Biochemist: The target is a bacterial phosphatidylinositol kinase, possibly just one domain of it: MRNKKNKADVYLRDHKAGLLERTGTGYCFTYYRDYLSLPDAQPVSLTLPLTQTPYKSGQLFPFFFGLLPEGWFLDITCRTLKTDPKNSFDILVASGGDCVGAVTVFPAKEDECI

The starting antibody Fv, numbered sequentially along its heavy (H:) and light (L:) chains, is: VH: QVQLVQSGAEVKKPGSSVKVSCKASGGSFSDYAISWVRQAPGQGLEWMGRIFPEYDHANYAQKFQGRVTITADKSTSTAYMELSSLRSEDTAVYYCARIGSQSAYGYAYFAYWGQGTLVTVSS VL: DIQMTQSPSSVSASVGDRVTITCRASQGIDNDLAWYQQTPGKAPKLLIYAASNLQSGVPSRFSGSGSGTDFTLTISSLQPEDFATYYCQQDFNLPYTFGPGTKVDIK

Predicted structure:
Amino acid sequence: MRNKKNKADVYLRDHKAGLLERTGTGYCFTYYRDYLSLPDAQPVSLTLPLTQTPYKSGQLFPFFFGLLPEGWFLDITCRTLKTDPKNSFDILVASGGDCVGAVTVFPAKEDECI
Amino acid sequence: QVQLVQSGAEVKKPGSSVKVSCKASGGSFSDYAISWVRQAPGQGLEWMGRIFPEYDHANYAQKFQGRVTITADKSTSTAYMELSSLRSEDTAVYYCARIGSQSAYGYAYFAYWGQGTLVTVSS
Amino acid sequence: DIQMTQSPSSVSASVGDRVTITCRASQGIDNDLAWYQQTPGKAPKLLIYAASNLQSGVPSRFSGSGSGTDFTLTISSLQPEDFATYYCQQDFNLPYTFGPGTKVDIK
Repeated sequence: MRNKKNKADVYLRDHKAGLLERTGTGYCFTYYRDYLSLPDAQPVSLTLPLTQTPYKSGQLFPFFFGLLPEGWFLDITCRTLKTDPKNSFDILVASGGDCVGAVTVFPAKEDECI
Repeated sequence: QVQLVQSGAEVKKPGSSVKVSCKASGGSFSDYAISWVRQAPGQGLEWMGRIFPEYDHANYAQKFQGRVTITADKSTSTAYMELSSLRSEDTAVYYCARIGSQSAYGYAYFAYWGQGTLVTVSS
Repeated sequence: DIQMTQSPSSVSASVGDRVTITCRASQGIDNDLAWYQQTPGKAPKLLIYAASNLQSGVPSRFSGSGSGTDFTLTISSLQPEDFATYYCQQDFNLPYTFGPGTKVDIK
């Protein structure tokens, strides 16, 4: 895991909206406090309404799974990364800056533990 | 407050390239995407693409894919737009623009604009 | 790409007139629409965001309405500084696109 990223910044258009994390027990998505500061902010997905409470799931959230490349874009991506197609989070972080929709995903800076 | 200051006007020949700069001040440069928007004489506005300086990642409108390169230098808080293989129809004012810091989260409405850079392409 | 159209292309008006400008998107864009004012030789200035929300520092004579595909910018009582070109912009999908503009001229 030395070169793997476990945190991703999730943007809605030009705004940094939230943090997607791969954890030991699954995945966590948390809206940033600054993003939640105005009541008229847009959620990144209708399946992920605005809330201060972290979302938790044992599987990659369906919305983010839907951002993954498909077909031979997936094959090219996996060959370039030298990774298994089943490594959904790794693929998302590597390709998410070029998603076709309003949401983009970038590798986040990893925090050091204590 | 946030200010975007662009490089001066340029006159170019067809087939050459131009690189326009946009220096940001009064805010956190790395935290915000910088967009480039152009306006041909007597015409409307056209979004060309954006750069996310924190990630050194750019997105381009398909129309400009292959001819435009957008970059950022975090050490000088400056974004750049380079347009290659210039044609007379590339004559335009080129703007850099950025979203506001505290309004309309999740929306891409440009509250801060550079003064514009006129690029004239003529033989 | 989402095409934006505006109507009218120009309007001649006097100080104090009510001016209405429309913008139409080629597909539904919810409320993801902004309005800009541009005077000659200057960069655009944001007036309205999210179809109807007034940007800070913009006079209350400006208002926006609409959703889906049809949107309206209204200037309730035109002032001398309001003679300019007005653009709508969608941010629903990339690439962000602008309307062709509506020029408001002195009569």

Structural biologist: None of these binders has been made or tested, so every structure and effect on binding is a prediction.

Biochemist: What happens with H:glutamine 102 to tyrosine and H:alanine 108 to serine, both in CDR-H3?

Structural biologist: They are predicted to destabilize the complex greatly. In the starting design, our reference, H:Gln102 grazes Leu38 and H:Ala108 rests against Arg13; unprefixed residues are the target's. The candidate has no reliable pose, so contacts cannot explain the loss.

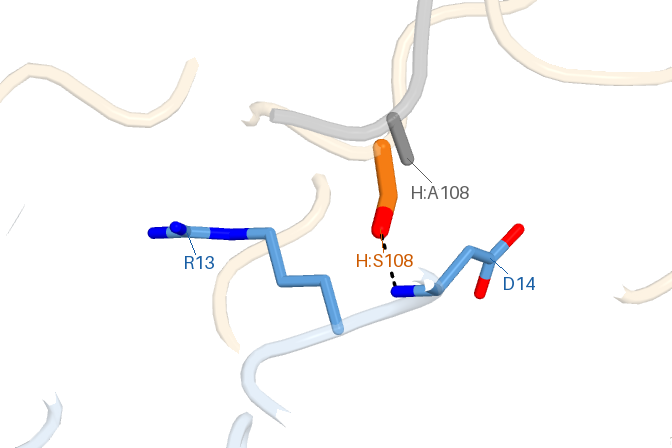
H:alanine 108 to serine near Arg13 and Asp14, with the old side chain gray, the new one orange and target residues blue. Throughout, dashed lines are the polar contacts of just the one model drawn; the discussion ignores those that don't recur across predictions.

Biochemist: And H:phenylalanine 52 to methionine with H:tyrosine 105 to tryptophan?

Structural biologist: Strong destabilization is predicted. H:Phe52, in CDR-H2, lies against Tyr11 and Phe106 on the target's strands. H:Tyr105, in CDR-H3, nestles among His15, Asp34, Tyr35, Leu38 and Ala41. Losing one ring or enlarging the other could spoil the fit, but the new pose is too uncertain to say.

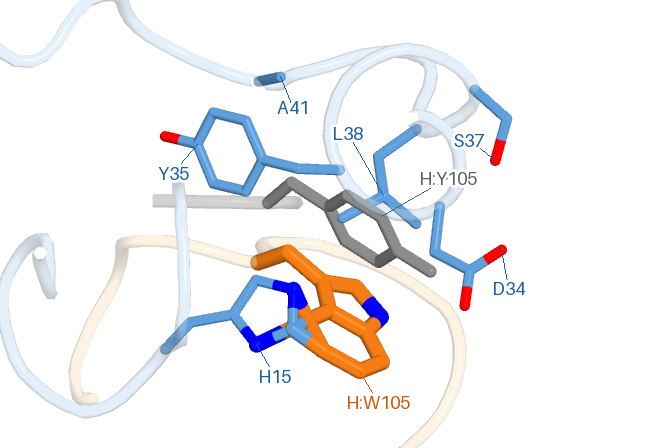
H:tyrosine 105 to tryptophan among His15, Asp34, Tyr35, Leu38 and Ala41.

Biochemist: What about H:glycine 106 to tyrosine alone?

Structural biologist: That swap is predicted to destabilize the complex severely. The glycine's backbone hydrogen-bonds to Arg13, and the candidate finds no dependable placement. I infer that this spot needs glycine's small size or backbone freedom.

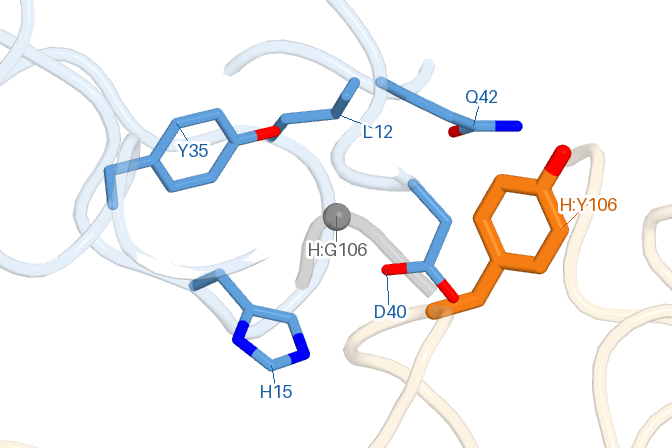
H:glycine 106 to tyrosine, laid onto the earlier pose near Leu12, His15, Tyr35, Asp40 and Gln42.

Biochemist: How do H:isoleucine 99 to leucine and H:glycine 100 to aspartate fare?

Structural biologist: The complex is predicted to be heavily destabilized. At the start of CDR-H3, H:Ile99 sits against Asp14 and His15, while H:Gly100 brushes His15. Without a trustworthy pose, I cannot separate altered branching from added charge.

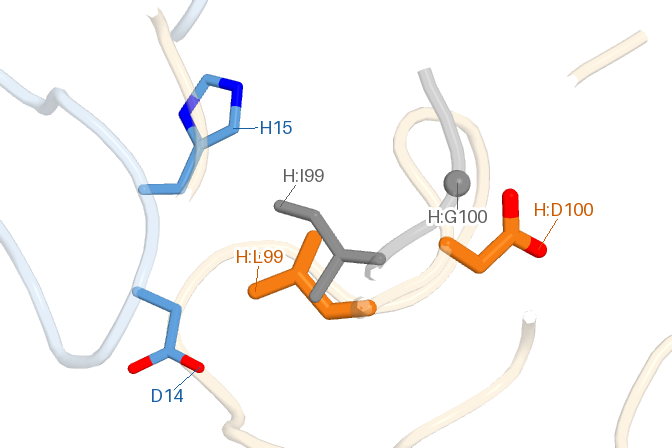
H:isoleucine 99 to leucine and H:glycine 100 to aspartate beside Asp14 and His15.

Biochemist: And H:alanine 33 to proline with L:phenylalanine 92 to tyrosine?

Structural biologist: This pair is predicted to stabilize the complex and becomes the reference. H:Pro33, in CDR-H1, touches Asp14 as alanine did. In CDR-L3, L:Tyr92 only skims Arg13 and Ala102, whereas phenylalanine's backbone bonded to Arg13. L:Asp32 also loses its hydrogen bond to Gln42. Proline might stiffen its loop, but the contacts don't explain the gain.

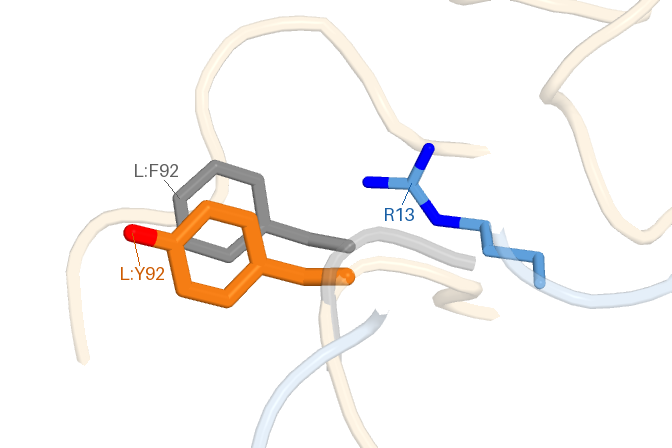
L:phenylalanine 92 to tyrosine beside Arg13.

Biochemist: What of H:phenylalanine 52 to leucine with H:alanine 108 to threonine?

Structural biologist: They are predicted to destabilize the complex. H:Leu52 still meets Tyr11 and Phe106, and H:Thr108 trades alanine's contact with Arg13 for packing and a hydrogen bond at Asp14. Other bonds form, but H:Tyr105 leaves His15 and Leu38. That lost packing may outweigh the additions.

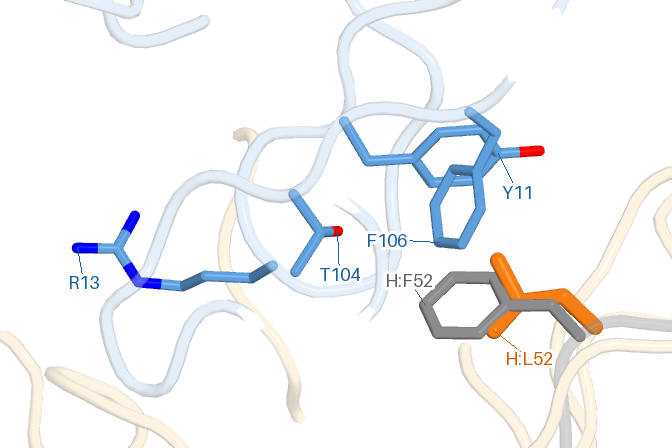
H:phenylalanine 52 to leucine near Tyr11, Arg13, Thr104 and Phe106.

Biochemist: Suppose H:glycine 100 to aspartate comes with H:serine 103 to threonine?

Structural biologist: The prediction is stabilization, so both enter the reference. H:Asp100 brushes His15 as glycine did, and H:Thr103 lightly reaches His15 and Leu38, where serine had no lasting contact. H:Ala108 gains Asp14, and L:Asp32 regains Gln42. The pair may settle CDR-H3. Aspartate's acceptance here also casts suspicion on the earlier H:Leu99.

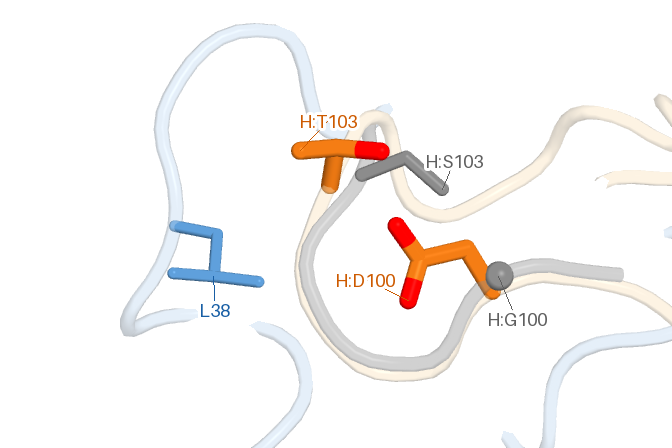
H:serine 103 to threonine and H:glycine 100 to aspartate, shown with Leu38.

Biochemist: And H:phenylalanine 52 to isoleucine plus H:tyrosine 107 to valine?

Structural biologist: A large destabilization is predicted. H:Ile52 keeps the same aromatic neighbours. H:Tyr107 lay against Gln42 and bonded to His15 through its backbone; valine does neither, touching Arg13 instead. H:Tyr105 loses His15, and Lys16 switches its salt bridge from H:Glu54 to H:Asp31. The shorter, branched side chains may let the loops slip.

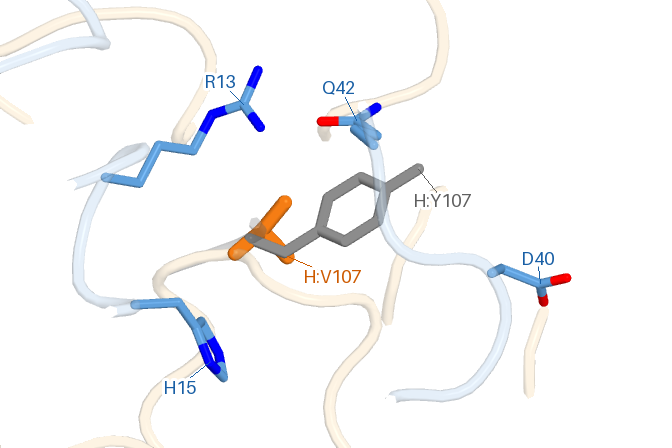
H:tyrosine 107 to valine near Arg13, His15, Asp40 and Gln42.

Biochemist: What if H:tyrosine 105 to tryptophan joins H:alanine 108 to serine?

Structural biologist: Together they are predicted to destabilize the complex sharply. H:Trp105 retains the backbone bond to Gln42 but loses Asp34 and Ala41. H:Ser108 adds hydrogen bonds to Asp14, while L:Asp91 loses its salt bridge to Arg13. Tryptophan may be too bulky, or burying serine's hydroxyl may cost more than its bonds repay.

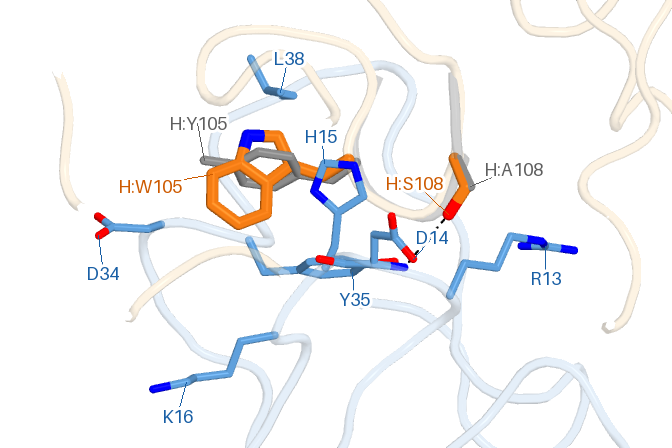
H:tyrosine 105 to tryptophan and H:alanine 108 to serine, with Arg13, Asp14, His15, Asp34, Tyr35 and Leu38.

Biochemist: How about H:glycine 106 to asparagine with H:tyrosine 107 to threonine?

Structural biologist: The complex is again predicted to be greatly destabilized. Their backbone bonds to Arg13 and His15 disappear. H:Asn106 now contacts His15 and Tyr35, and H:Thr107 leaves Gln42 for Arg13. H:Tyr105 loses His15, Asp34 and Tyr35, suggesting that a side chain at H:106 crowds it out.

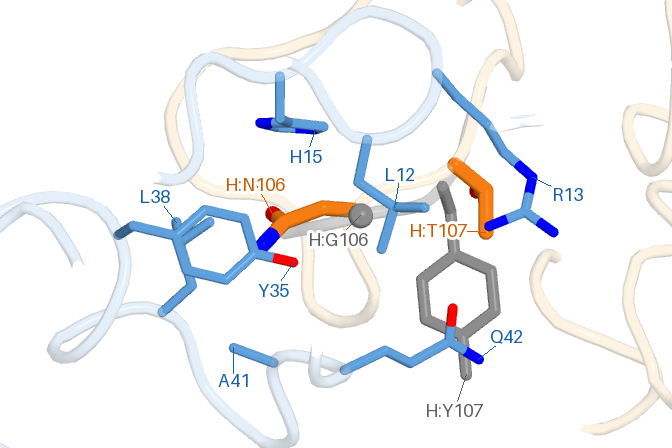
H:glycine 106 to asparagine and H:tyrosine 107 to threonine near Arg13, His15, Tyr35 and Gln42.

Biochemist: What does L:aspartate 32 to asparagine do in CDR-L1?

Structural biologist: It is predicted to stabilize the complex, and the reference adopts it. The amide keeps the hydrogen bond to Gln42 but gives up the salt bridge to Arg13, and L:Asp91 loses its own bridge and packing there. Contacts alone don't explain this; perhaps two nearby carboxylates were costly to strip of water.

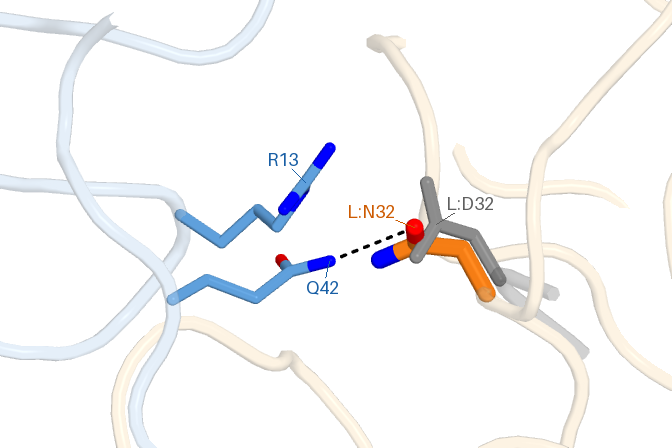
L:aspartate 32 to asparagine beside Arg13 and Gln42.

Biochemist: And L:asparagine 32 to leucine with H:phenylalanine 52 to tyrosine?

Structural biologist: This candidate is predicted to destabilize the complex substantially. L:Leu32 leans on Arg13 but cannot hydrogen-bond to Gln42. H:Tyr52 keeps its packing and bonds to Thr104 and the Arg13 backbone, which H:Arg50 releases. The missing amide or the intruding hydroxyl could be responsible.

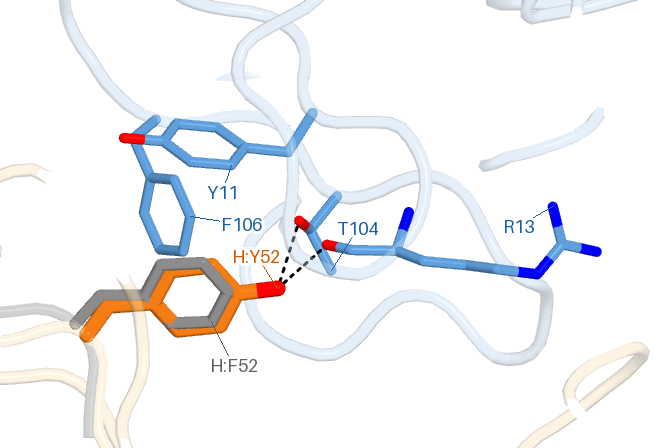
H:phenylalanine 52 to tyrosine near Tyr11, Arg13, Thr104 and Phe106.

Biochemist: What about L:tyrosine 92 to arginine?

Structural biologist: Predicted stability is essentially unchanged, so the reference stays. By now L:Tyr92 bonds to Arg13 through its backbone, and arginine does likewise despite the nearby like charge. L:Asn93 loses its bond to Ala102. A backbone contact plausibly explains the tolerance.

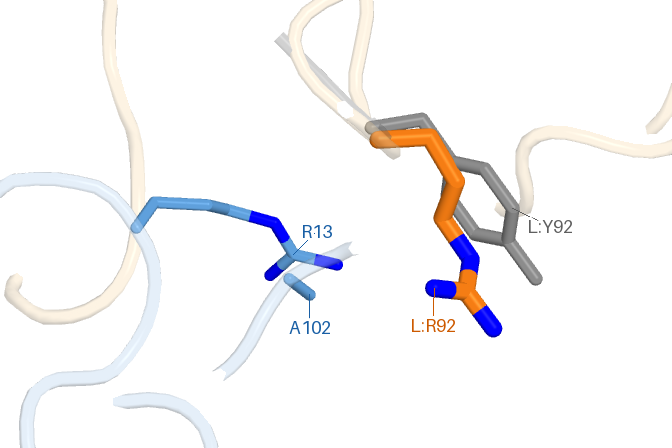
L:tyrosine 92 to arginine near Arg13 and Ala102.

Biochemist: And H:tyrosine 105 to methionine with H:phenylalanine 110 to leucine?

Structural biologist: The prediction is about level, and neither is kept. H:Met105 loses Asp34 and Leu38 but holds His15, Tyr35, Ala41 and the Gln42 backbone bond. H:Leu110 drops a faint contact with Asp14. H:Arg50 and L:Tyr96 each lose a hydrogen bond, perhaps offset by new backbone bonds from H:Gly106 and H:Tyr107. Flexible methionine may fit where tryptophan struggles.

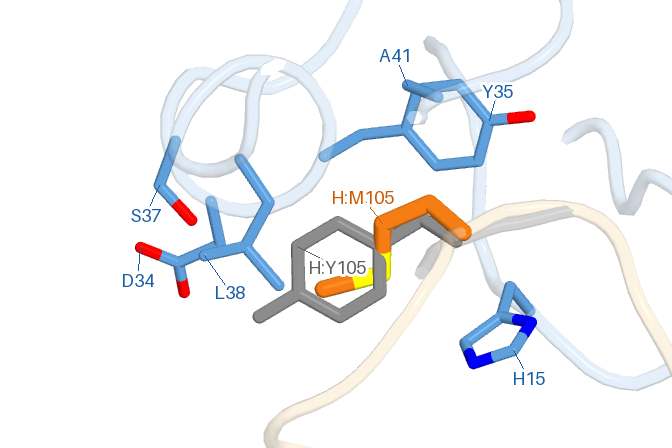
H:tyrosine 105 to methionine among His15, Asp34, Tyr35, Leu38 and Ala41.

Biochemist: How do H:isoleucine 99 to glutamine and H:alanine 108 to leucine compare?

Structural biologist: They are predicted to destabilize the complex by a wide margin. H:Gln99 adds hydrogen bonds to the residues isoleucine touched, Asp14 and His15, and H:Leu108 still meets Asp14. However, L:Tyr96 releases Asp14 and H:Arg50 releases the Arg13 backbone. The larger side chains may crowd this target loop.

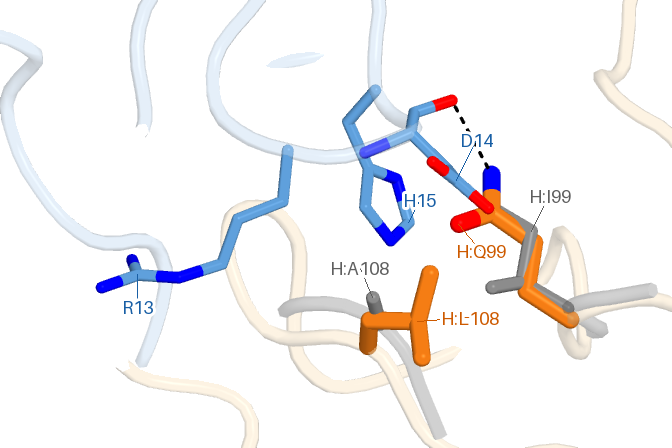
H:isoleucine 99 to glutamine and H:alanine 108 to leucine around Arg13, Asp14 and His15.

Biochemist: And L:aspartate 91 to serine with L:leucine 94 to isoleucine?

Structural biologist: Little change in stability is predicted, and the reference stands. L:Ser91 preserves the backbone bond to Arg13, while L:Ile94 loses a glancing contact with Gly101. H:Arg50 drops its bond to Arg13 as L:Asn32 gains one. The charge at L:91 appears dispensable.

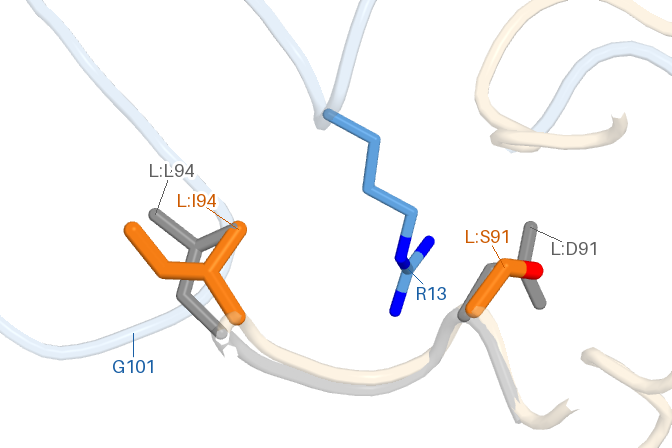
L:aspartate 91 to serine and L:leucine 94 to isoleucine near Arg13 and Gly101.

Biochemist: Which design comes out best overall?

Structural biologist: The one carrying H:Pro33, H:Asp100, H:Thr103, L:Asn32 and L:Tyr92, confidently modelled and predicted to form a far more stable complex than the start: VH: QVQLVQSGAEVKKPGSSVKVSCKASGGSFSDYPISWVRQAPGQGLEWMGRIFPEYDHANYAQKFQGRVTITADKSTSTAYMELSSLRSEDTAVYYCARIDSQTAYGYAYFAYWGQGTLVTVSS VL: DIQMTQSPSSVSASVGDRVTITCRASQGIDNNLAWYQQTPGKAPKLLIYAASNLQSGVPSRFSGSGSGTDFTLTISSLQPEDFATYYCQQDYNLPYTFGPGTKVDIK

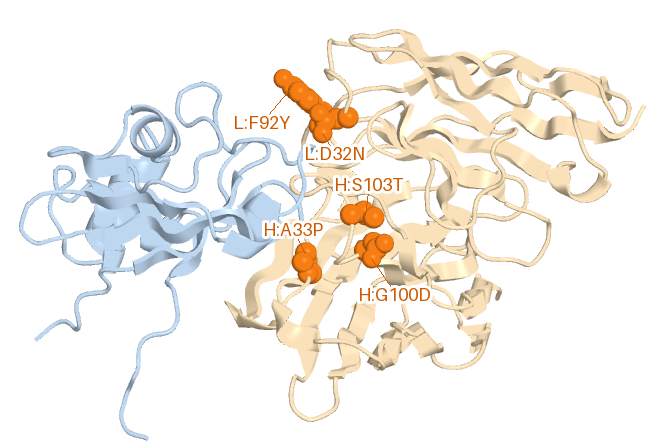
The whole final complex, target pale blue and binder pale orange, with side chains that differ from the start as orange spheres.

Biochemist: So what does this target want from a binder?

Structural biologist: The predictions favor a close fit around Arg13, Asp14 and His15. H:Gly106, H:Tyr107, L:Asp91 and L:Tyr92 supply backbone hydrogen bonds, while H:Arg50 and L:Tyr96 hold Asp14. Beside Gln42, they prefer neutral, polar L:Asn32 to aspartate.

On either side, they favor H:Phe52 and H:Tyr55 against Tyr11 and Phe106, and tyrosine, or possibly methionine, at H:105 against His15 and Tyr35. L:91 and L:92 seem permissive.

They disfavor bulk at H:106, tryptophan at H:105, short branched residues at H:107, and replacing H:Phe52, H:Ile99 or H:Ala108, though only H:106 among these is judged from a lone swap. Extra hydrogen bonds or salt bridges are no guarantee of better predicted binding.